# Redesigning a minibinder for a PucR family ligand-binding domain

The surface covered by the binder ran along one helix of the target and across a neighboring strand and loops near the start of the chain. The target was a PucR family transcriptional regulator ligand-binding domain-containing protein from Actinomycetes, and the binder was a 76-residue miniprotein that presented two helices to it.

Target sequence: MVSAVGVPLRWLTRQQDLRLRVLAGRGSLDRDVVWAHSIELTDPARWLNGGELVLTTGLRLAPDPAACQDYVARLTKAEVTAIGFGIGLSHEQVPEPLVEAAEEAGLPLLEVPLPTPFLAVTRAVMERLAQLQYEGLAQASRIQPRMTRAALHGGAQAVVRELAVSTRTSVVLL

Starting binder sequence: HSEEEEEEEEEEIEEMEDLVRLLADLIFSLASQAYEEARRGGSRRRIARLLRRIRMYAKAAAFYLAQIAEKRARRS

Computed backbone of the complex, before any changes:
Amino acid sequence: MVSAVGVPLRWLTRQQDLRLRVLAGRGSLDRDVVWAHSIELTDPARWLNGGELVLTTGLRLAPDPAACQDYVARLTKAEVTAIGFGIGLSHEQVPEPLVEAAEEAGLPLLEVPLPTPFLAVTRAVMERLAQLQYEGLAQASRIQPRMTRAALHGGAQAVVRELAVSTRTSVVLL
Amino acid sequence: HSEEEEEEEEEEIEEMEDLVRLLADLIFSLASQAYEEARRGGSRRRIARLLRRIRMYAKAAAFYLAQIAEKRARRS
Repeated sequence: MVSAVGVPLRWLTRQQDLRLRVLAGRGSLDRDVVWAHSIELTDPARWLNGGELVLTTGLRLAPDPAACQDYVARLTKAEVTAIGFGIGLSHEQVPEPLVEAAEEAGLPLLEVPLPTPFLAVTRAVMERLAQLQYEGLAQASRIQPRMTRAALHGGAQAVVRELAVSTRTSVVLL
Repeated sequence: HSEEEEEEEEEEIEEMEDLVRLLADLIFSLASQAYEEARRGGSRRRIARLLRRIRMYAKAAAFYLAQIAEKRARRS
């Protein structure tokens, strides 16, 4: 019925209040982001499942070409969608070796300016994901408006309750 | 000052709590989709993809809950 959707990275780059700038990988902006979170680890694979926007300030990243190439290679192997690099705290600019490594790998690299907290970026992605999921549920439930209202206001538990009412049966979600 | 730092950290905690609630809503939506697909005898591959996404968001929620707990412990 409704697929597990992602947020096109291009959509995120167009959110004017986030002030994101694309520094590399412009050919891959139609890839989907399914999660965005801050990871300062040099080997973040434990927390990566593919489709992430990885947010970092570069705190533990040496700005030399070999370190940046290794970092980008690890993210590419993990099927990360993009890097978001926060400037203004640890670095005034995104390190040029990182831009070059990301461009060579075709991995989108976004600059996140100081006024934009990482949590704001994460929230924008997650709110869009929730909206897209609910729009898909609304489309599929167009002839059952009770399920549409439940999905928009109460998530899966509310949908389960409306299914029980609509089918006159009890449904338990565990 | 110290008071301003505590207010900023509390706001960050509240934002992370909001993210955990959004993640819970996404998980419930995905579970509903997986249930409907299974009920219809639908694609096993699609069901597996939905369950993998649920697991991803559950891990993300656990990450933020751990961050919240750690920040609150520092304030005690």

Initially, the binder's first helix lay along target residues L119 to Q133, while its second helix reached target V2, V5, V34, W35 and N49. Each step applied replacements to the working design, the best binder so far, and was judged against it. All structures and effects on binding came from computation, not measurement.

## Step 1: L19F

With L19F, computed binding went down. The binder's L19 had rested against T122, R123 and M126 on the target helix, whereas the phenylalanine variant could not be placed reliably. A rigid ring may have been too bulky for this site. Leucine stayed.

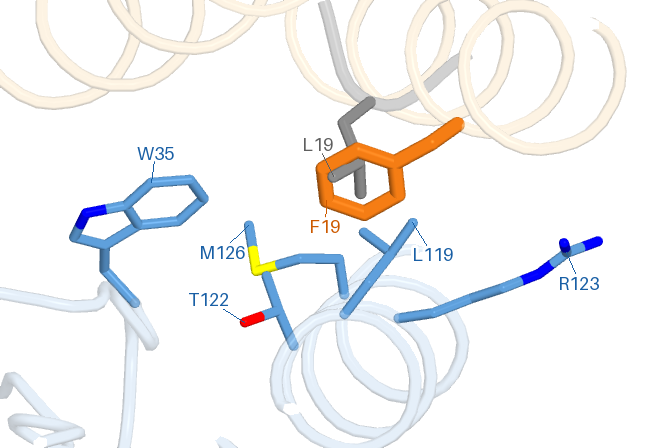
L19F is shown near target T122, R123 and M126, with the old side chain gray, the new one orange and target residues blue. Here and below, any dashes link polar atoms that lie close in one sampled model; a bond that most other predictions lack is treated as absent in the text.

## Step 2: L22I and S29L

The pair L22I and S29L strengthened the modelled interaction. Binder I22 retained the leucine's contact with target M126 and added E127. Binder S29 had only grazed target Q133 and L137, but L29 settled against both and against Y134. The binder shifted, and its Q33 gained a hydrogen bond to the backbone of target V2. Fuller nonpolar contact along the helix probably helped, though neither replacement could be credited alone. Both entered the working design.

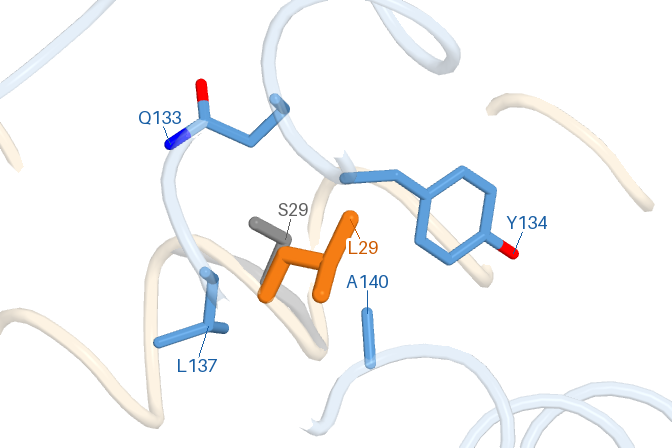
S29L appears beside target Q133, Y134 and L137, with the old binder overlaid on the new pose.

## Step 3: Y64E and L65A

Computed binding fell sharply with Y64E and L65A. The binder's Y64 had lain against target W35 and L119, while its L65 had no lasting contact. No dependable pose emerged for the variant. Putting a charge in place of a ring beside nonpolar groups was a likely cause, although shortening L65 might also have disturbed the binder's fold. The pair was discarded.

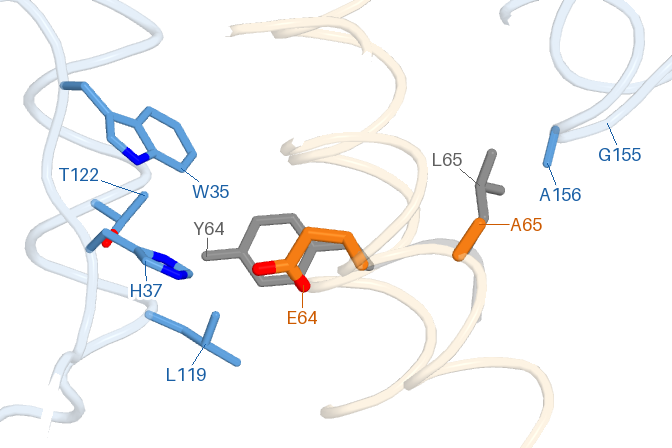
Y64E and L65A are shown with target W35, H37 and L119, the variant superimposed on the earlier pose.

## Step 4: E12R and L29M

E12R with L29M left the modelled interaction about as strong as before. Binder E12 had leaned on target L119, which arginine only brushed. Binder M29 kept the leucine's partners and also reached target A130 and L152, but the pose moved and binder L50 lost target A4. Gains and losses may have cancelled, and neither replacement was kept.

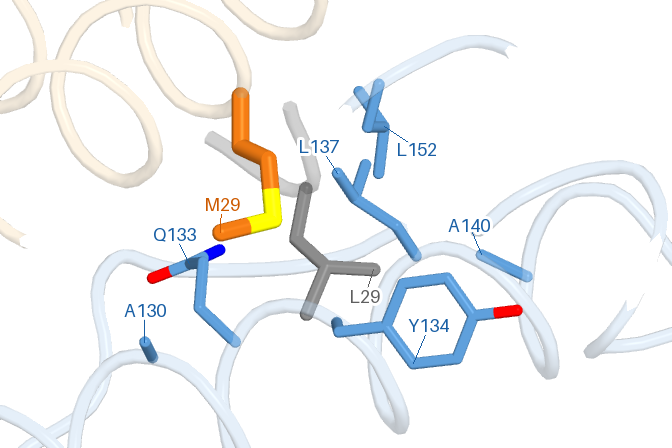
L29M is drawn among target A130, Q133, Y134, L137 and L152.

## Step 5: R49H and A58F

Computed binding hardly moved with R49H and A58F. Binder position 49 traded a glancing contact with target S3 for one with A4, and position 58 had no persistent partner as either residue. Binder D18 stopped resting on target R123, without evident cost. The extra aromatic surface apparently had little to meet, and the working design stood.

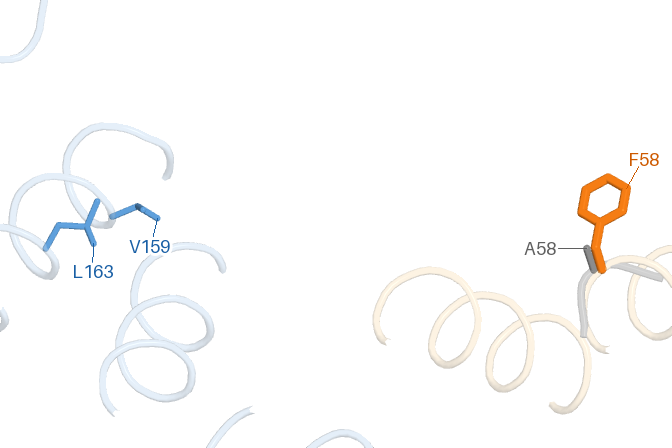
A58F is shown with target V159 and L163.

## Step 6: D25V

D25V made little difference to the modelled interaction. The binder's aspartate had formed a hydrogen bond to target Y134, and valine found no stable contact. Water competes for exposed polar groups, which may explain why that bond was worth so little. Aspartate remained.

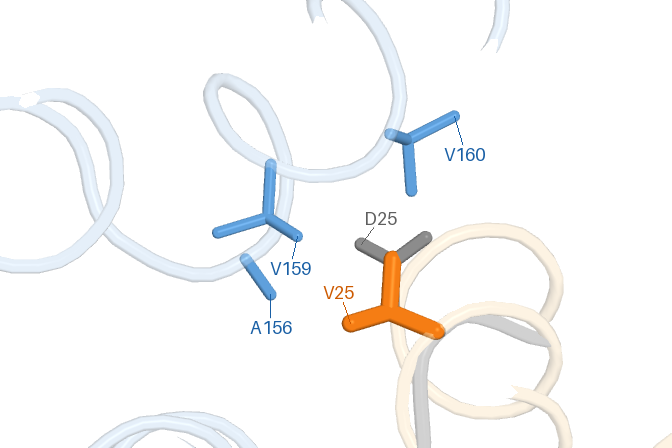
D25V appears near target A156, V159 and V160, with the old binder overlaid on the new pose.

## Step 7: A60G

A60G raised computed binding. The binder's alanine had pressed against target W35, whereas glycine scarcely met it. Elsewhere, binder Y57 gained target L129, binder L19 lost target R123, and binder Q33 lost its hydrogen bond to target V2. Removing a methyl group may have let the helix settle better around the tryptophan, but the contacts did not clearly explain the gain. G60 was carried forward.

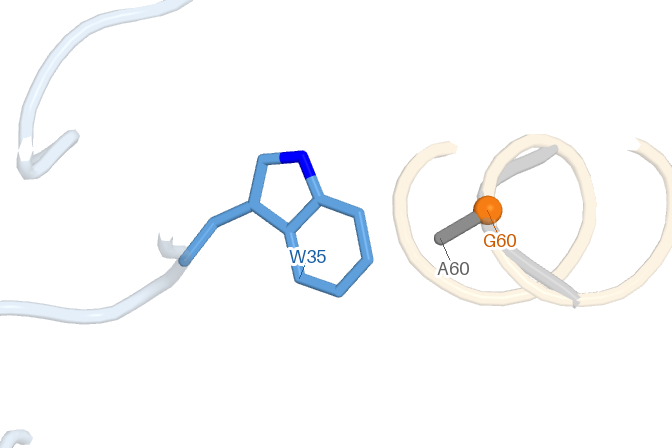
A60G is seen beside target W35, with the old binder superimposed on the new pose.

## Step 8: L26I and L30F

The modelled interaction grew stronger with L26I and L30F. Binder I26 added target M126 to the leucine's partners, L129 and A130. Binder L30 had only skimmed target A4 and Q133, while F30 lay against Q133. Although binder M56 lost target N49, the new nonpolar shapes seemed to fit the target helix better. Their separate contributions were unknown, and both joined the working design.

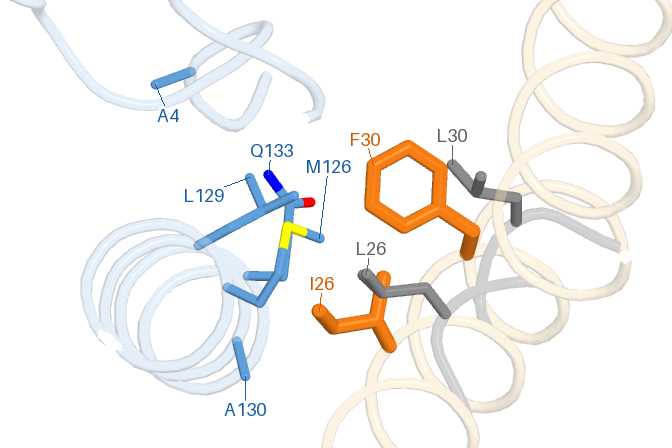
L26I and L30F are shown with target A4, M126, L129, A130 and Q133.

## Step 9: Y64T

Y64T weakened the modelled interaction. Threonine held neither of the tyrosine's target partners, W35 and L119. As the binder moved, its M56 regained target N49, but its E15 lost a salt bridge to target R123. Together with step 3, this suggested that the site needed the reach and broad face of a ring. Tyrosine was retained.

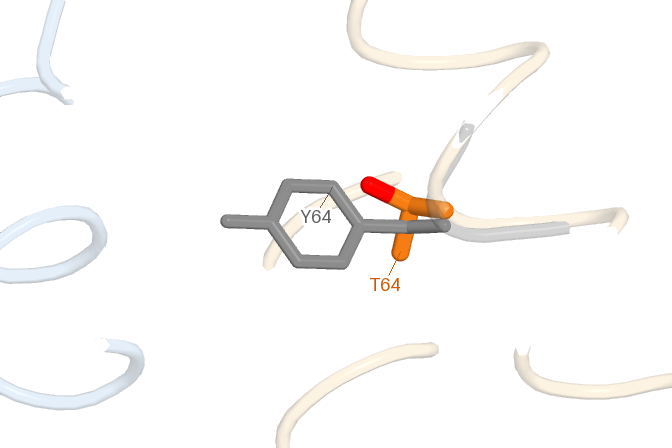
Y64T is shown with the old binder overlaid on the new pose and no target residue near enough to draw.

## Step 10: E15F and L29A

Computed binding dropped with E15F and L29A. Binder E15 had touched target L119 and formed a salt bridge with R123; phenylalanine lay against both and A120 but could not pair charges. Binder L29 had contacted target Y134, whereas A29 met Q133 and L137. In the shifted pose, binder E12 gained target L119 and binder L19 gained R123, while binder L23 lost M126. The missing salt bridge, the smaller side chain or both may have outweighed the new contacts. Neither replacement was adopted.

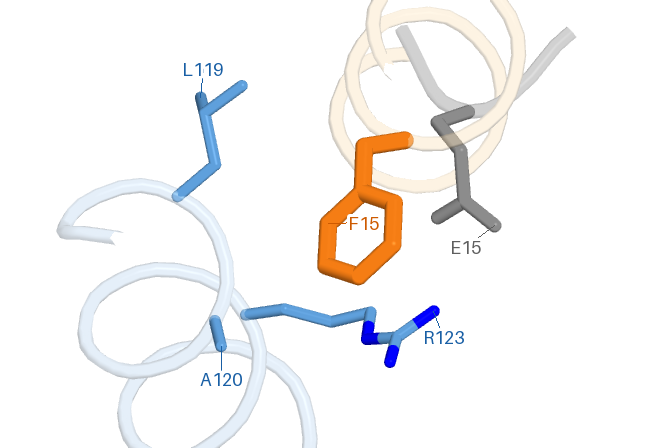
E15F is drawn beside target L119, A120 and R123.

## Step 11: I26K

I26K made the modelled interaction much weaker. Of the isoleucine's target partners, lysine kept L129 but lost M126 and A130, forming a hydrogen bond to Q133 instead. The binder shifted, losing contacts from its E15, D18 and F30 to target L119, R123 and Q133, respectively. Binder E15 now leaned on target R123, and binder M56 on target N49 and E52. These gains probably could not repay the cost of bringing a charge onto a nonpolar patch. Isoleucine stayed.

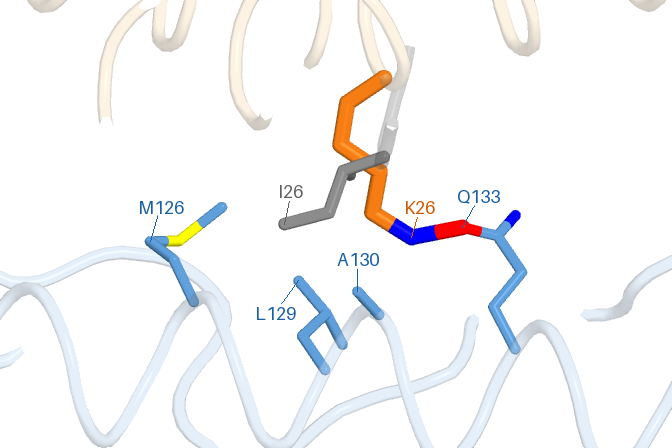
I26K is shown among target M126, L129, A130 and Q133.

## Step 12: H1Y and F28G

After H1Y and F28G, computed binding was essentially unchanged. Binder position 1 had no regular target contact before or after, and glycine at position 28 removed only a faint contact with target L163. Both positions appeared peripheral, and the replacements were set aside.

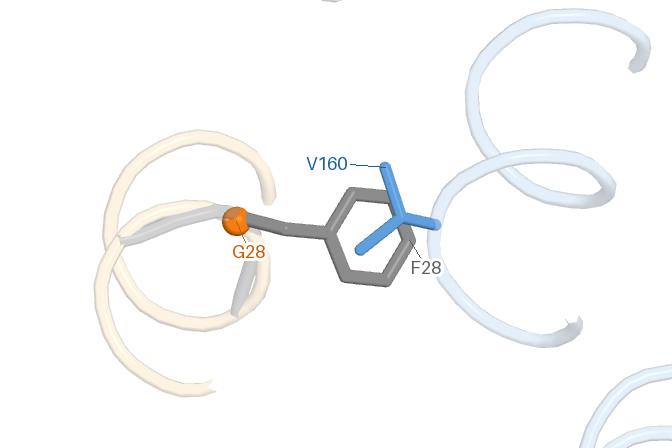
F28G appears near target V160, with the old binder overlaid on the new pose.

## Step 13: I26D and G60M

Combining I26D with G60M sent computed binding down steeply. Binder I26 had covered target M126, L129 and A130, and binder G60 had just reached target W35; the variant had no trustworthy pose. Aspartate put a charge where lysine had already fared poorly, and methionine may have crowded the tryptophan. Either could have been responsible, and both were dropped.

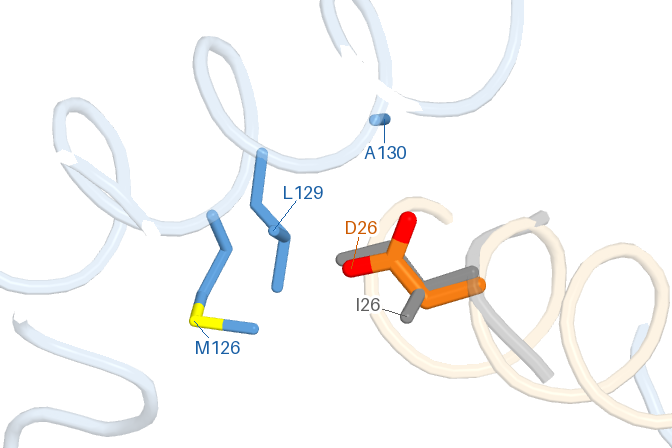
I26D is shown with target M126, L129 and A130, the variant superimposed on the earlier pose.

## Step 14: R52K

The modelled interaction held roughly level with R52K. The binder's arginine had no consistent partner, while in a shifted pose both K52 and binder M56 met target N49. Contact with this polar loop residue apparently added little, so arginine remained.

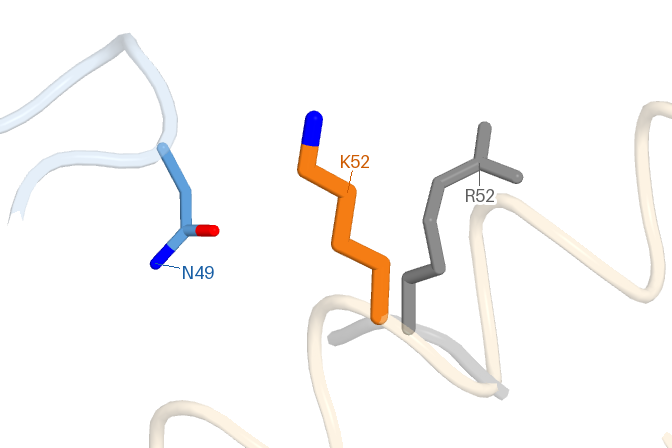
R52K is drawn next to target N49.

## Step 15: R46L

Computed binding went up with R46L. By this stage the binder's R46 had no steady hold on the target, whereas leucine nestled against target V2 and S3. The pose adjusted, bringing binder L50 onto target A4 and giving the backbone of binder L29 a hydrogen bond to target Q133. A compact nonpolar side chain probably suited this valine- and alanine-bearing loop better than a long charged one. L46 entered the working design.

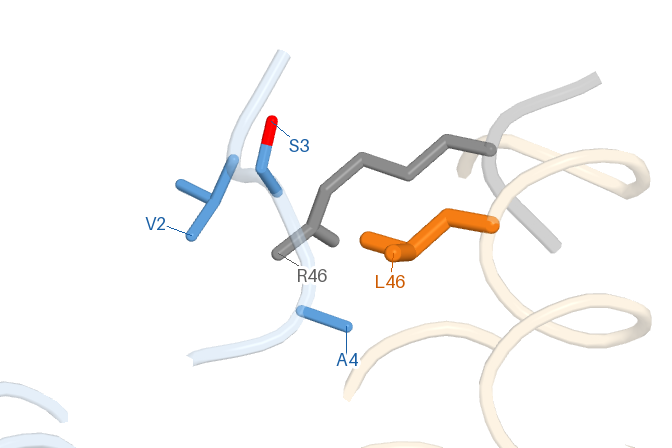
R46L is shown against target V2, S3 and A4.

## Step 16: L19W and Y57Q

L19W and Y57Q together greatly weakened the modelled interaction. Binder L19 had contacted target T122 and M126. Binder Y57 had lain against target W35, M126 and L129 while hydrogen bonding to the backbone of V34. The variant's placement was uncertain. Tryptophan may have overfilled position 19, as suspected for phenylalanine, and glutamine lacked the ring that had linked target strand and helix. The effects could not be separated, and the pair was rejected.

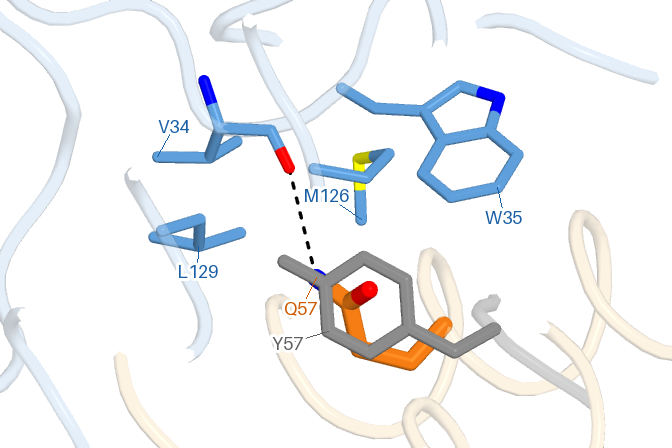
Y57Q is drawn with target V34, W35, M126 and L129.

## Step 17: F28G

F28G alone left computed binding about the same. The binder's phenylalanine now rested on target V159, and glycine gave up that contact. As in step 12, the ring seemed dispensable, but the replacement offered no gain and was not kept.

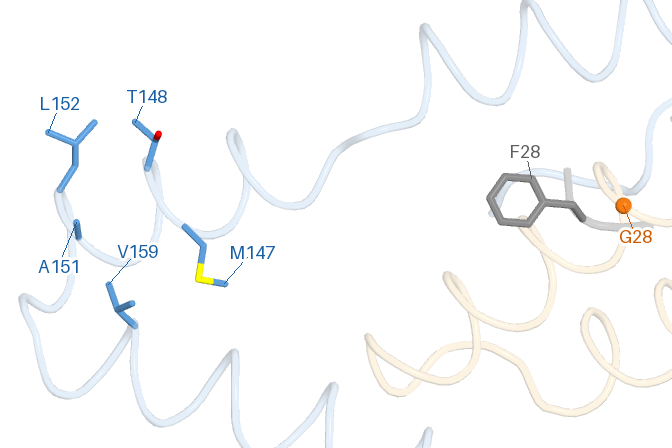
F28G is shown near target M147, L152 and V159.

## The resulting design

The best design overall carried L22I, L26I, S29L, L30F, R46L and A60G. Its computed binding was far stronger than that of the starting binder, and its interface was predicted with confidence.

Final binder sequence: HSEEEEEEEEEEIEEMEDLVRILADIIFLFASQAYEEARRGGSRRLIARLLRRIRMYAKGAAFYLAQIAEKRARRS

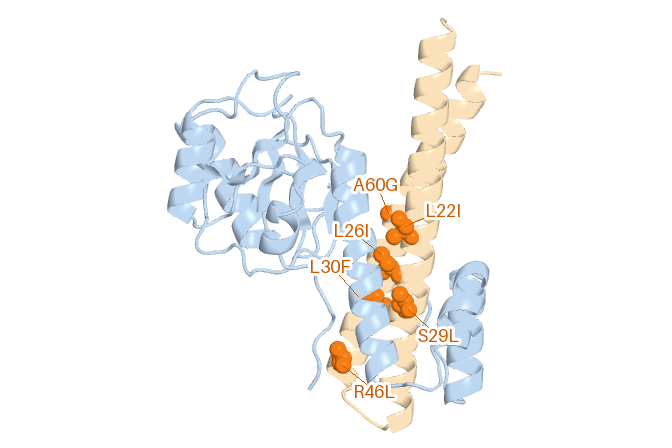
The whole final complex shows the target in pale blue and the binder in pale orange, with side chains that differ from the start as orange spheres.

## What the target wants from a binder

The predictions favored a nonpolar stripe along the target helix. Binder L19, I22, L23 and I26 gathered around target M126, and binder L29 and F30 extended the stripe toward target Q133 and L137. The choices at positions 22, 26, 29 and 30 came in pairs, so their individual value remained uncertain.

Around target W35, the models favored tyrosine at binder position 64 and glycine at 60, with binder Y57 supplying both a ring and a hydrogen bond to the target backbone. They preferred leucine to arginine at binder position 46, beside target V2 and S3. Acidic E15 and D18 of the binder paired with target R123, though neither was tested alone. Binder positions 25, 28 and 52 appeared tolerant of change.

The predictions argued against aromatic bulk at binder position 19, charge at 26 and loss of the ring at 64. They gave weaker grounds, from paired replacements only, for avoiding a large side chain at 60 and for preserving Y57 and E15.